# Minibinder variants against ribonuclease H

The target is ribonuclease H from Alcanivorax borkumensis.

Target sequence: MKNVIIYTDGACRGNPGPGGWGAILLYGDKEKELFGGEPETTNNRMELMAAIVALETLNTPCQVVLTTDSKYVMDGITQWMANWKKRGWKTASKQPVKNVDLWQRLDAAVQRHDIDWQWVKGHSGHPGNERADALANRGIDEMKHKQGQAS

Starting binder sequence: ENESDENAVENLSDEEVDRLIDHMEDFQDQINELMAEIKDGKKRERFDRLADELLIEAARDFKRARSPEEFKRKLERKIEILEEFVRQ

Predicted structure:
Amino acid sequence: MKNVIIYTDGACRGNPGPGGWGAILLYGDKEKELFGGEPETTNNRMELMAAIVALETLNTPCQVVLTTDSKYVMDGITQWMANWKKRGWKTASKQPVKNVDLWQRLDAAVQRHDIDWQWVKGHSGHPGNERADALANRGIDEMKHKQGQAS
Amino acid sequence: ENESDENAVENLSDEEVDRLIDHMEDFQDQINELMAEIKDGKKRERFDRLADELLIEAARDFKRARSPEEFKRKLERKIEILEEFVRQ
């Protein structure tokens, strides 16, 4: 099984607003950079997207160390997901769990790998997290450039 | 004797646990909304570090929760701290 180190981050300018996600995948001496943007989204959705796309990019089962600065992602994975799955992805008020589309996609992705989830404080000088943050912002900037009008 | 304060949440009903989760999601949404109000990059970084500390405490409060109402009040006090930070 391959050993992969992943750093992820999401960014959003407004909540909701233009957002982006970024990830760095490291395996052996190789690197892969991923990023994307969405014109109207939330920070939590972008944090989820970063982890989802990074894991979906892995073609075979891997041993993964995945680092995020998102407590939302960490709390979902470590505390909430078991209850959501038990209850059919509904809240007590019978409404779908917030961001259920992404949570279900993440659940499918995590089952393919052996994942050690690591949390770091945001903007604490962690090099991998800073690279992922830069990619998330690049996703926003490149999306906005492509959306430009009259140019 | 057979349960510790560290895992009091295990004594709550499924409906009560769902309410805790709803409160925690609302707390995180409010953090994101407050952070979006901050224009200064250095202040935003300081806010983020404070919020992370409060989120760690909130996760601990979640495991120790004896009722959804108690947990919600603890989260409200944390939001007040963050709101005051934004105003300064």

Every structure and binding outcome here is computed, and none is measured.

## Step 1: I21M and F62Y

The pair I21M and F62Y is predicted to underperform the starting design, which remains the running best. Binder I21 on helix 2 rests against target W80 and W84, and binder F62 on helix 3 also meets W80. The variant cannot be placed reliably on the target, so its contacts offer no explanation, and neither change can be blamed alone.

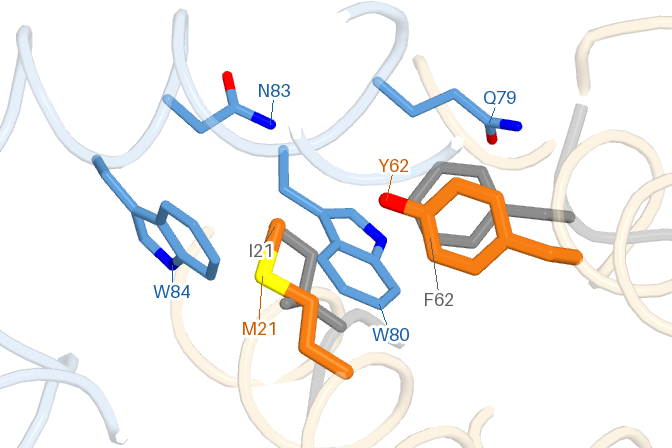
I21M and F62Y near target Q79, W80, N83 and W84, with old side chains gray, new ones orange and target residues blue. The close-ups each come from a single predicted structure, whose polar contacts are dashed; the text follows the consensus of the predictions, so the two can differ.

## Step 2: D18A and E25M

D18A with E25M is predicted to be highly beneficial for binding, and both helix 2 changes carry forward. Binder A18 gives up a salt bridge to target R87 and a hydrogen bond to the target A92 backbone, but sits against both residues. Where binder E25 meets only target W80, M25 reaches Y72, W80, W84 and V97. A flexible, nonpolar side chain plausibly suits this aromatic patch better than a carboxylate, though the gain belongs to the pair.

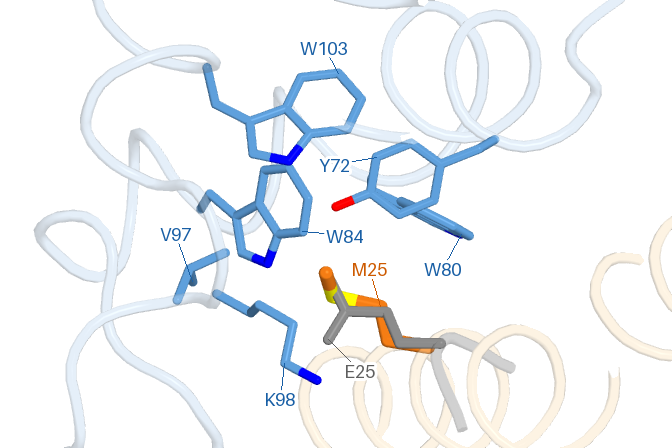
E25M among target Y72, W80, W84 and V97.

## Step 3: M24Y and F62L

Predicted binding with M24Y and F62L worsens sharply, and both are dropped. On helix 2, binder Y24 keeps the methionine's contact with target W80 and adds a hydrogen bond to target D75. Binder F62 lies against target Q79 and W80, whereas L62 only grazes Q79. The bulky tyrosine, the missing phenyl ring or both may spoil the fit around W80.

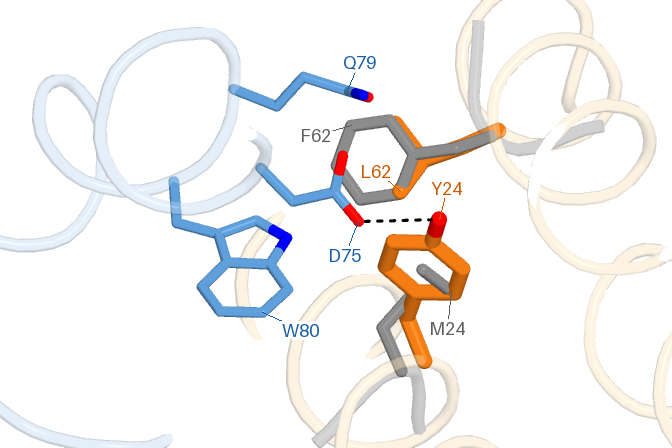
M24Y and F62L beside target D75, Q79 and W80.

## Step 4: D14Y

Given D14Y, expected binding is essentially unaltered, so D14 stays. This helix 2 position trades a salt bridge with target K86 for a hydrogen bond to it and packing against target K86 and R87. A backbone hydrogen bond to target N83 persists, which may explain why the side chain matters little.

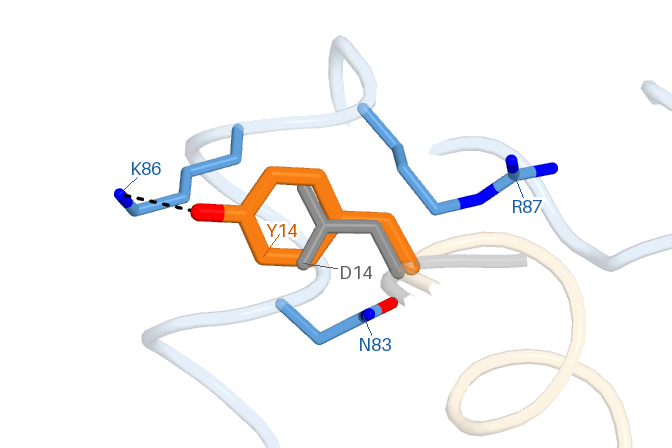
D14Y near target N83, K86 and R87.

## Step 5: M24K

Modelled binding, given M24K, probably drops, and M24 stays. Binder K24 still touches target W80 and forms a salt bridge with target D75, while binder D52 gains one with target K71. If the loss is real, placing a charge beside the tryptophan may cost more in lost hydration than the ion pairs return.

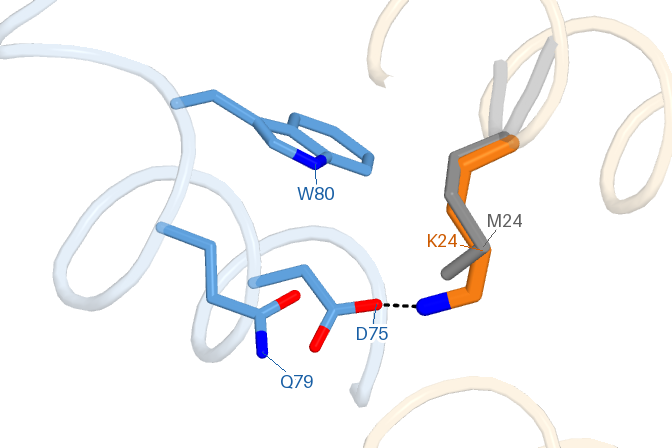
M24K beside target D75, Q79 and W80.

## Step 6: D14E and E37Q

The variant with D14E and E37Q is predicted to bind about as strongly as the running best, and neither change is kept. Binder E14 retains the backbone hydrogen bond to target N83 and leans on target R87, losing the salt bridge to target K86. That bridge again looks dispensable. Binder position 37, farther along helix 2, makes no lasting target contact as either residue.

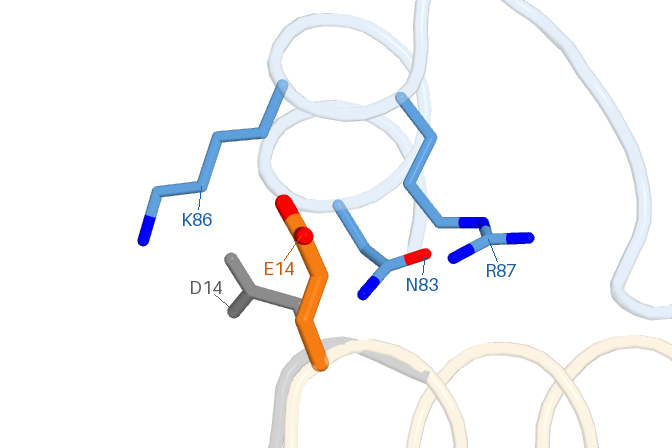
D14E near target N83, K86 and R87.

## Step 7: L55K

L55K is predicted to outperform the running best and carries forward. On helix 3, leucine and lysine both lie against target K71, so the local contact does not explain the gain. Elsewhere, binder E45 and D48 pick up target H123, and binder D52 recovers a hydrogen bond to the target G122 backbone that disappears in step 2. Helix 3 may settle better against this loop.

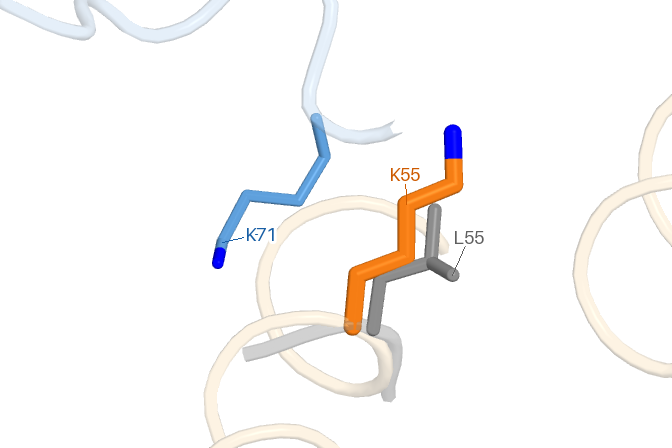
L55K next to target K71.

## Step 8: Q28H and M35R

Relative to the running best, Q28H with M35R is computed to be beneficial, and both helix 2 changes carry forward. Binder Q28 touches target Y72 and hydrogen bonds to its backbone and to target D75. H28 instead nestles against target K71, Y72 and W80, suggesting that a ring suits this aromatic surface. Binder position 35 has no persistent target contact before or after, but its contribution cannot be separated.

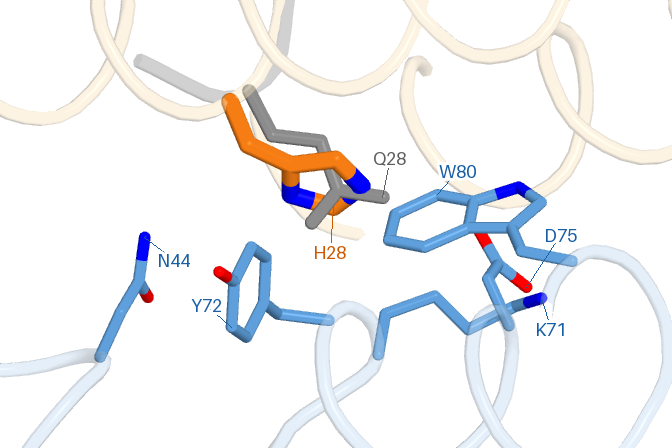
Q28H among target K71, Y72, D75 and W80.

## Step 9: M25L and K63Y

Predicted binding with M25L and K63Y holds, and the running best is unchanged. Binder L25 keeps the methionine's contacts with target Y72, W80 and W84 but misses K98. On helix 3, binder Y63 rests on target Q79, which K63 only brushes. Leucine appears to cover the aromatic patch adequately, although the changes could offset each other.

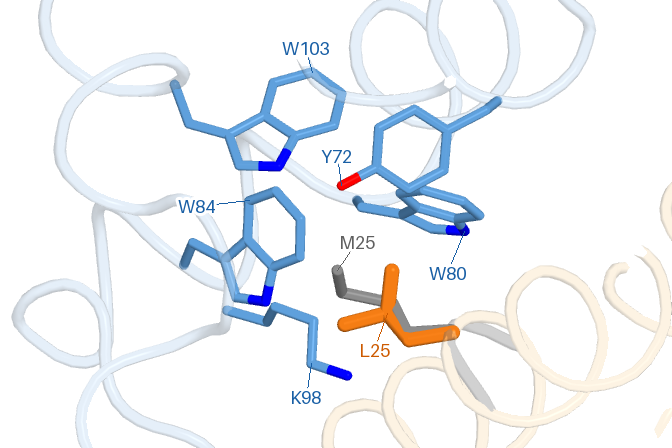
M25L among target Y72, W80, W84 and K98.

## Step 10: A59L and F62L

Given A59L and F62L, expected binding is about the same, and neither is adopted. On helix 3, binder A59 makes a backbone hydrogen bond to target Q79, while L59 presses against target D75 and Q79. Binder L62 loses the phenylalanine's hold on target Q79 and W80. Either L59 compensates, or F62 matters little and the loss in step 3 owes more to M24Y.

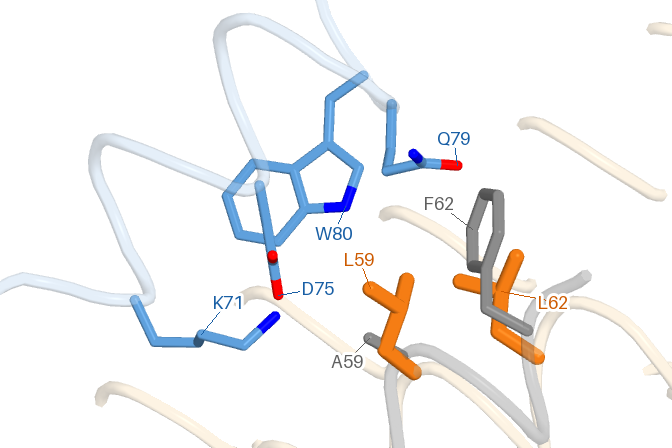
A59L and F62L near target D75, Q79 and W80.

## Step 11: I56W

Computed binding, given I56W, stays level, so I56 remains. The larger helix 3 side chain keeps contact with target W119 and also reaches K71. Binder D26 gains a salt bridge with target K98, but binder E45 loses its packing and D48 its hydrogen bond with target H123. Gains and losses may cancel.

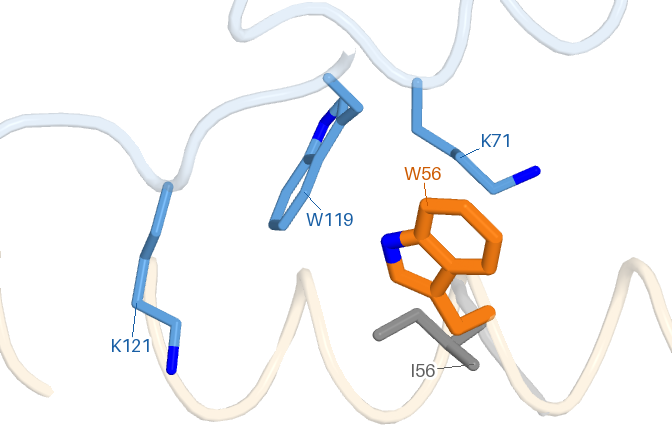
I56W beside target K71, W119 and K121.

## Step 12: R19K

The R19K variant is expected to bind about as strongly, and R19 stays. On helix 2, the arginine lies against target A92, which the lysine scarcely reaches. With the positive charge preserved, this contact seems to contribute little.

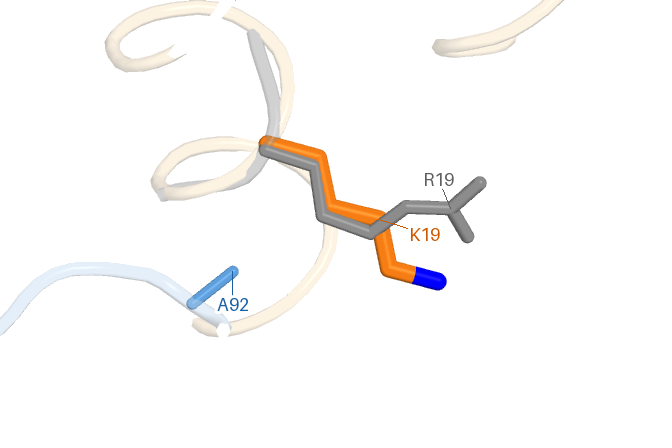
R19K next to target A92.

## Step 13: D22M and D52I

The pair D22M and D52I is predicted to underperform the running best by a wide margin and is dropped. On helix 2, binder M22 still meets target T91 but loses the aspartate's hydrogen bond to the target A92 backbone. On helix 3, binder I52 keeps target W119 and adds K121, but loses the bond to the target G122 backbone. Neither replacement can stand in for a carboxylate, so the loss plausibly reflects weaker anchoring of the target loops, with each change's share unknown.

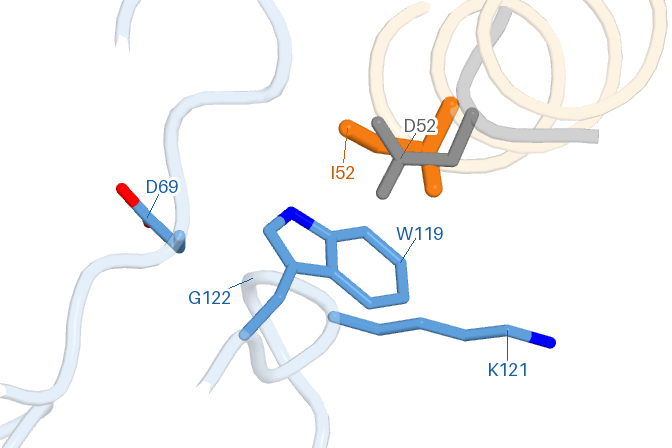
D52I near target W119, K121 and G122.

## Step 14: E15Q

Relative to the running best, E15Q is predicted to be neutral and is not kept. Binder E15 on helix 2 skims target R87 and A92, whereas Q15 hydrogen bonds to R87 and the A92 backbone. These bonds may simply replace comparable ones with water.

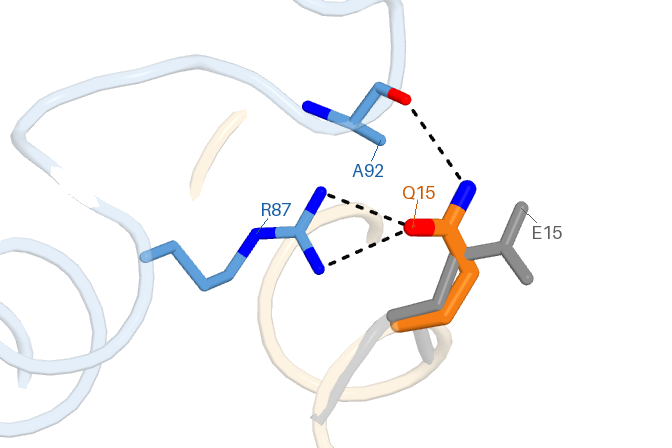
E15Q beside target R87 and A92.

## Step 15: A8G

Modelled binding with A8G holds, and A8 stays. This helix 1 position has no stable contact with the target in either form. Glycine generally favors a helix less than alanine does, but no penalty shows here.

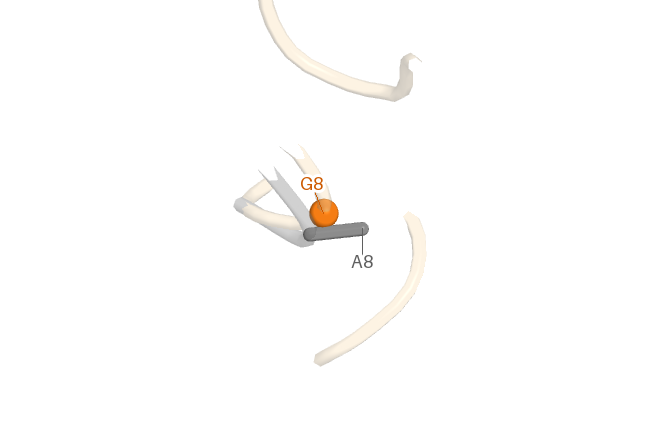
A8G, with no target residue near enough to draw.

## Step 16: D52M and A59Y

Given D52M and A59Y, expected binding is diminished, and both are dropped. Binder M52 stays against target W119 but loses the hydrogen bond to the target G122 backbone. Binder Y59 replaces the alanine's backbone bond to target Q79 with packing and another hydrogen bond to that residue. Binder E45 and D48 also lose interactions with target H123. The parallel with step 13 points to removal of D52, though neither step isolates it.

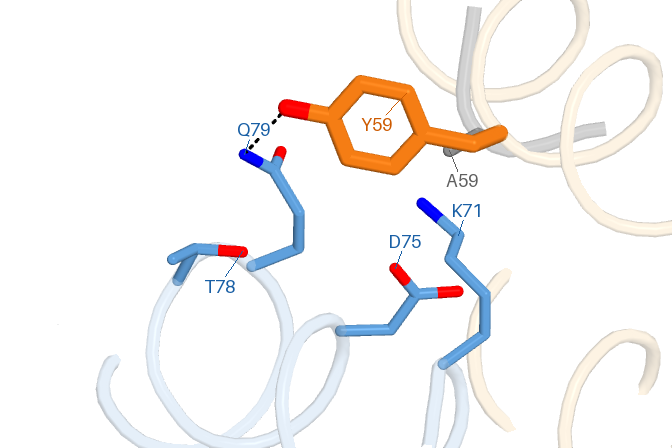
A59Y near target K71, D75, T78 and Q79.

## The resulting design

The best design overall carries D18A, E25M, Q28H, M35R and L55K. It is predicted to bind far better than the start, with a confidently modelled interface.

Final sequence: ENESDENAVENLSDEEVARLIDHMMDFHDQINELRAEIKDGKKRERFDRLADELKIEAARDFKRARSPEEFKRKLERKIEILEEFVRQ

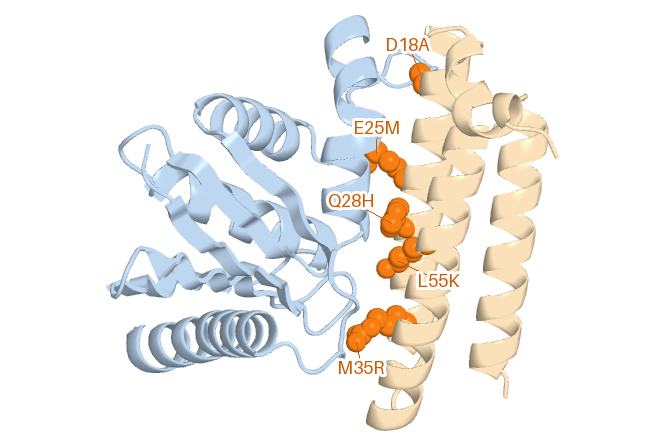
The whole final complex, with the target pale blue, the binder pale orange and side chains that differ from the start as orange spheres.

## What this target wants from a binder

The predictions favor nonpolar coverage of target Y72, W80 and W84 by helix 2, through binder I21, M24 and methionine or perhaps leucine at 25, with a histidine ring at 28. They also favor a small A18 against target R87 and A92. The preferences at 18, 25 and 28 come from paired changes.

Around this patch, the favored designs keep binder D22 and D52, whose carboxylates bond to the target backbone at A92 and G122. On helix 3, they place lysine at 55 against target K71, a hydrophobic residue at 56 against target W119, and E53 opposite target K121. Binder F62 covers target Q79 and W80, although leucine is tolerated there alongside A59L.

The predictions disfavor the combinations that make binder D22 or D52 nonpolar, I21M with F62Y, M24Y with F62L, and probably lysine at 24. The changes tried at binder positions 8, 14, 15, 19 and 37 make little difference, and an added hydrogen bond or salt bridge is not by itself a sign of better predicted binding.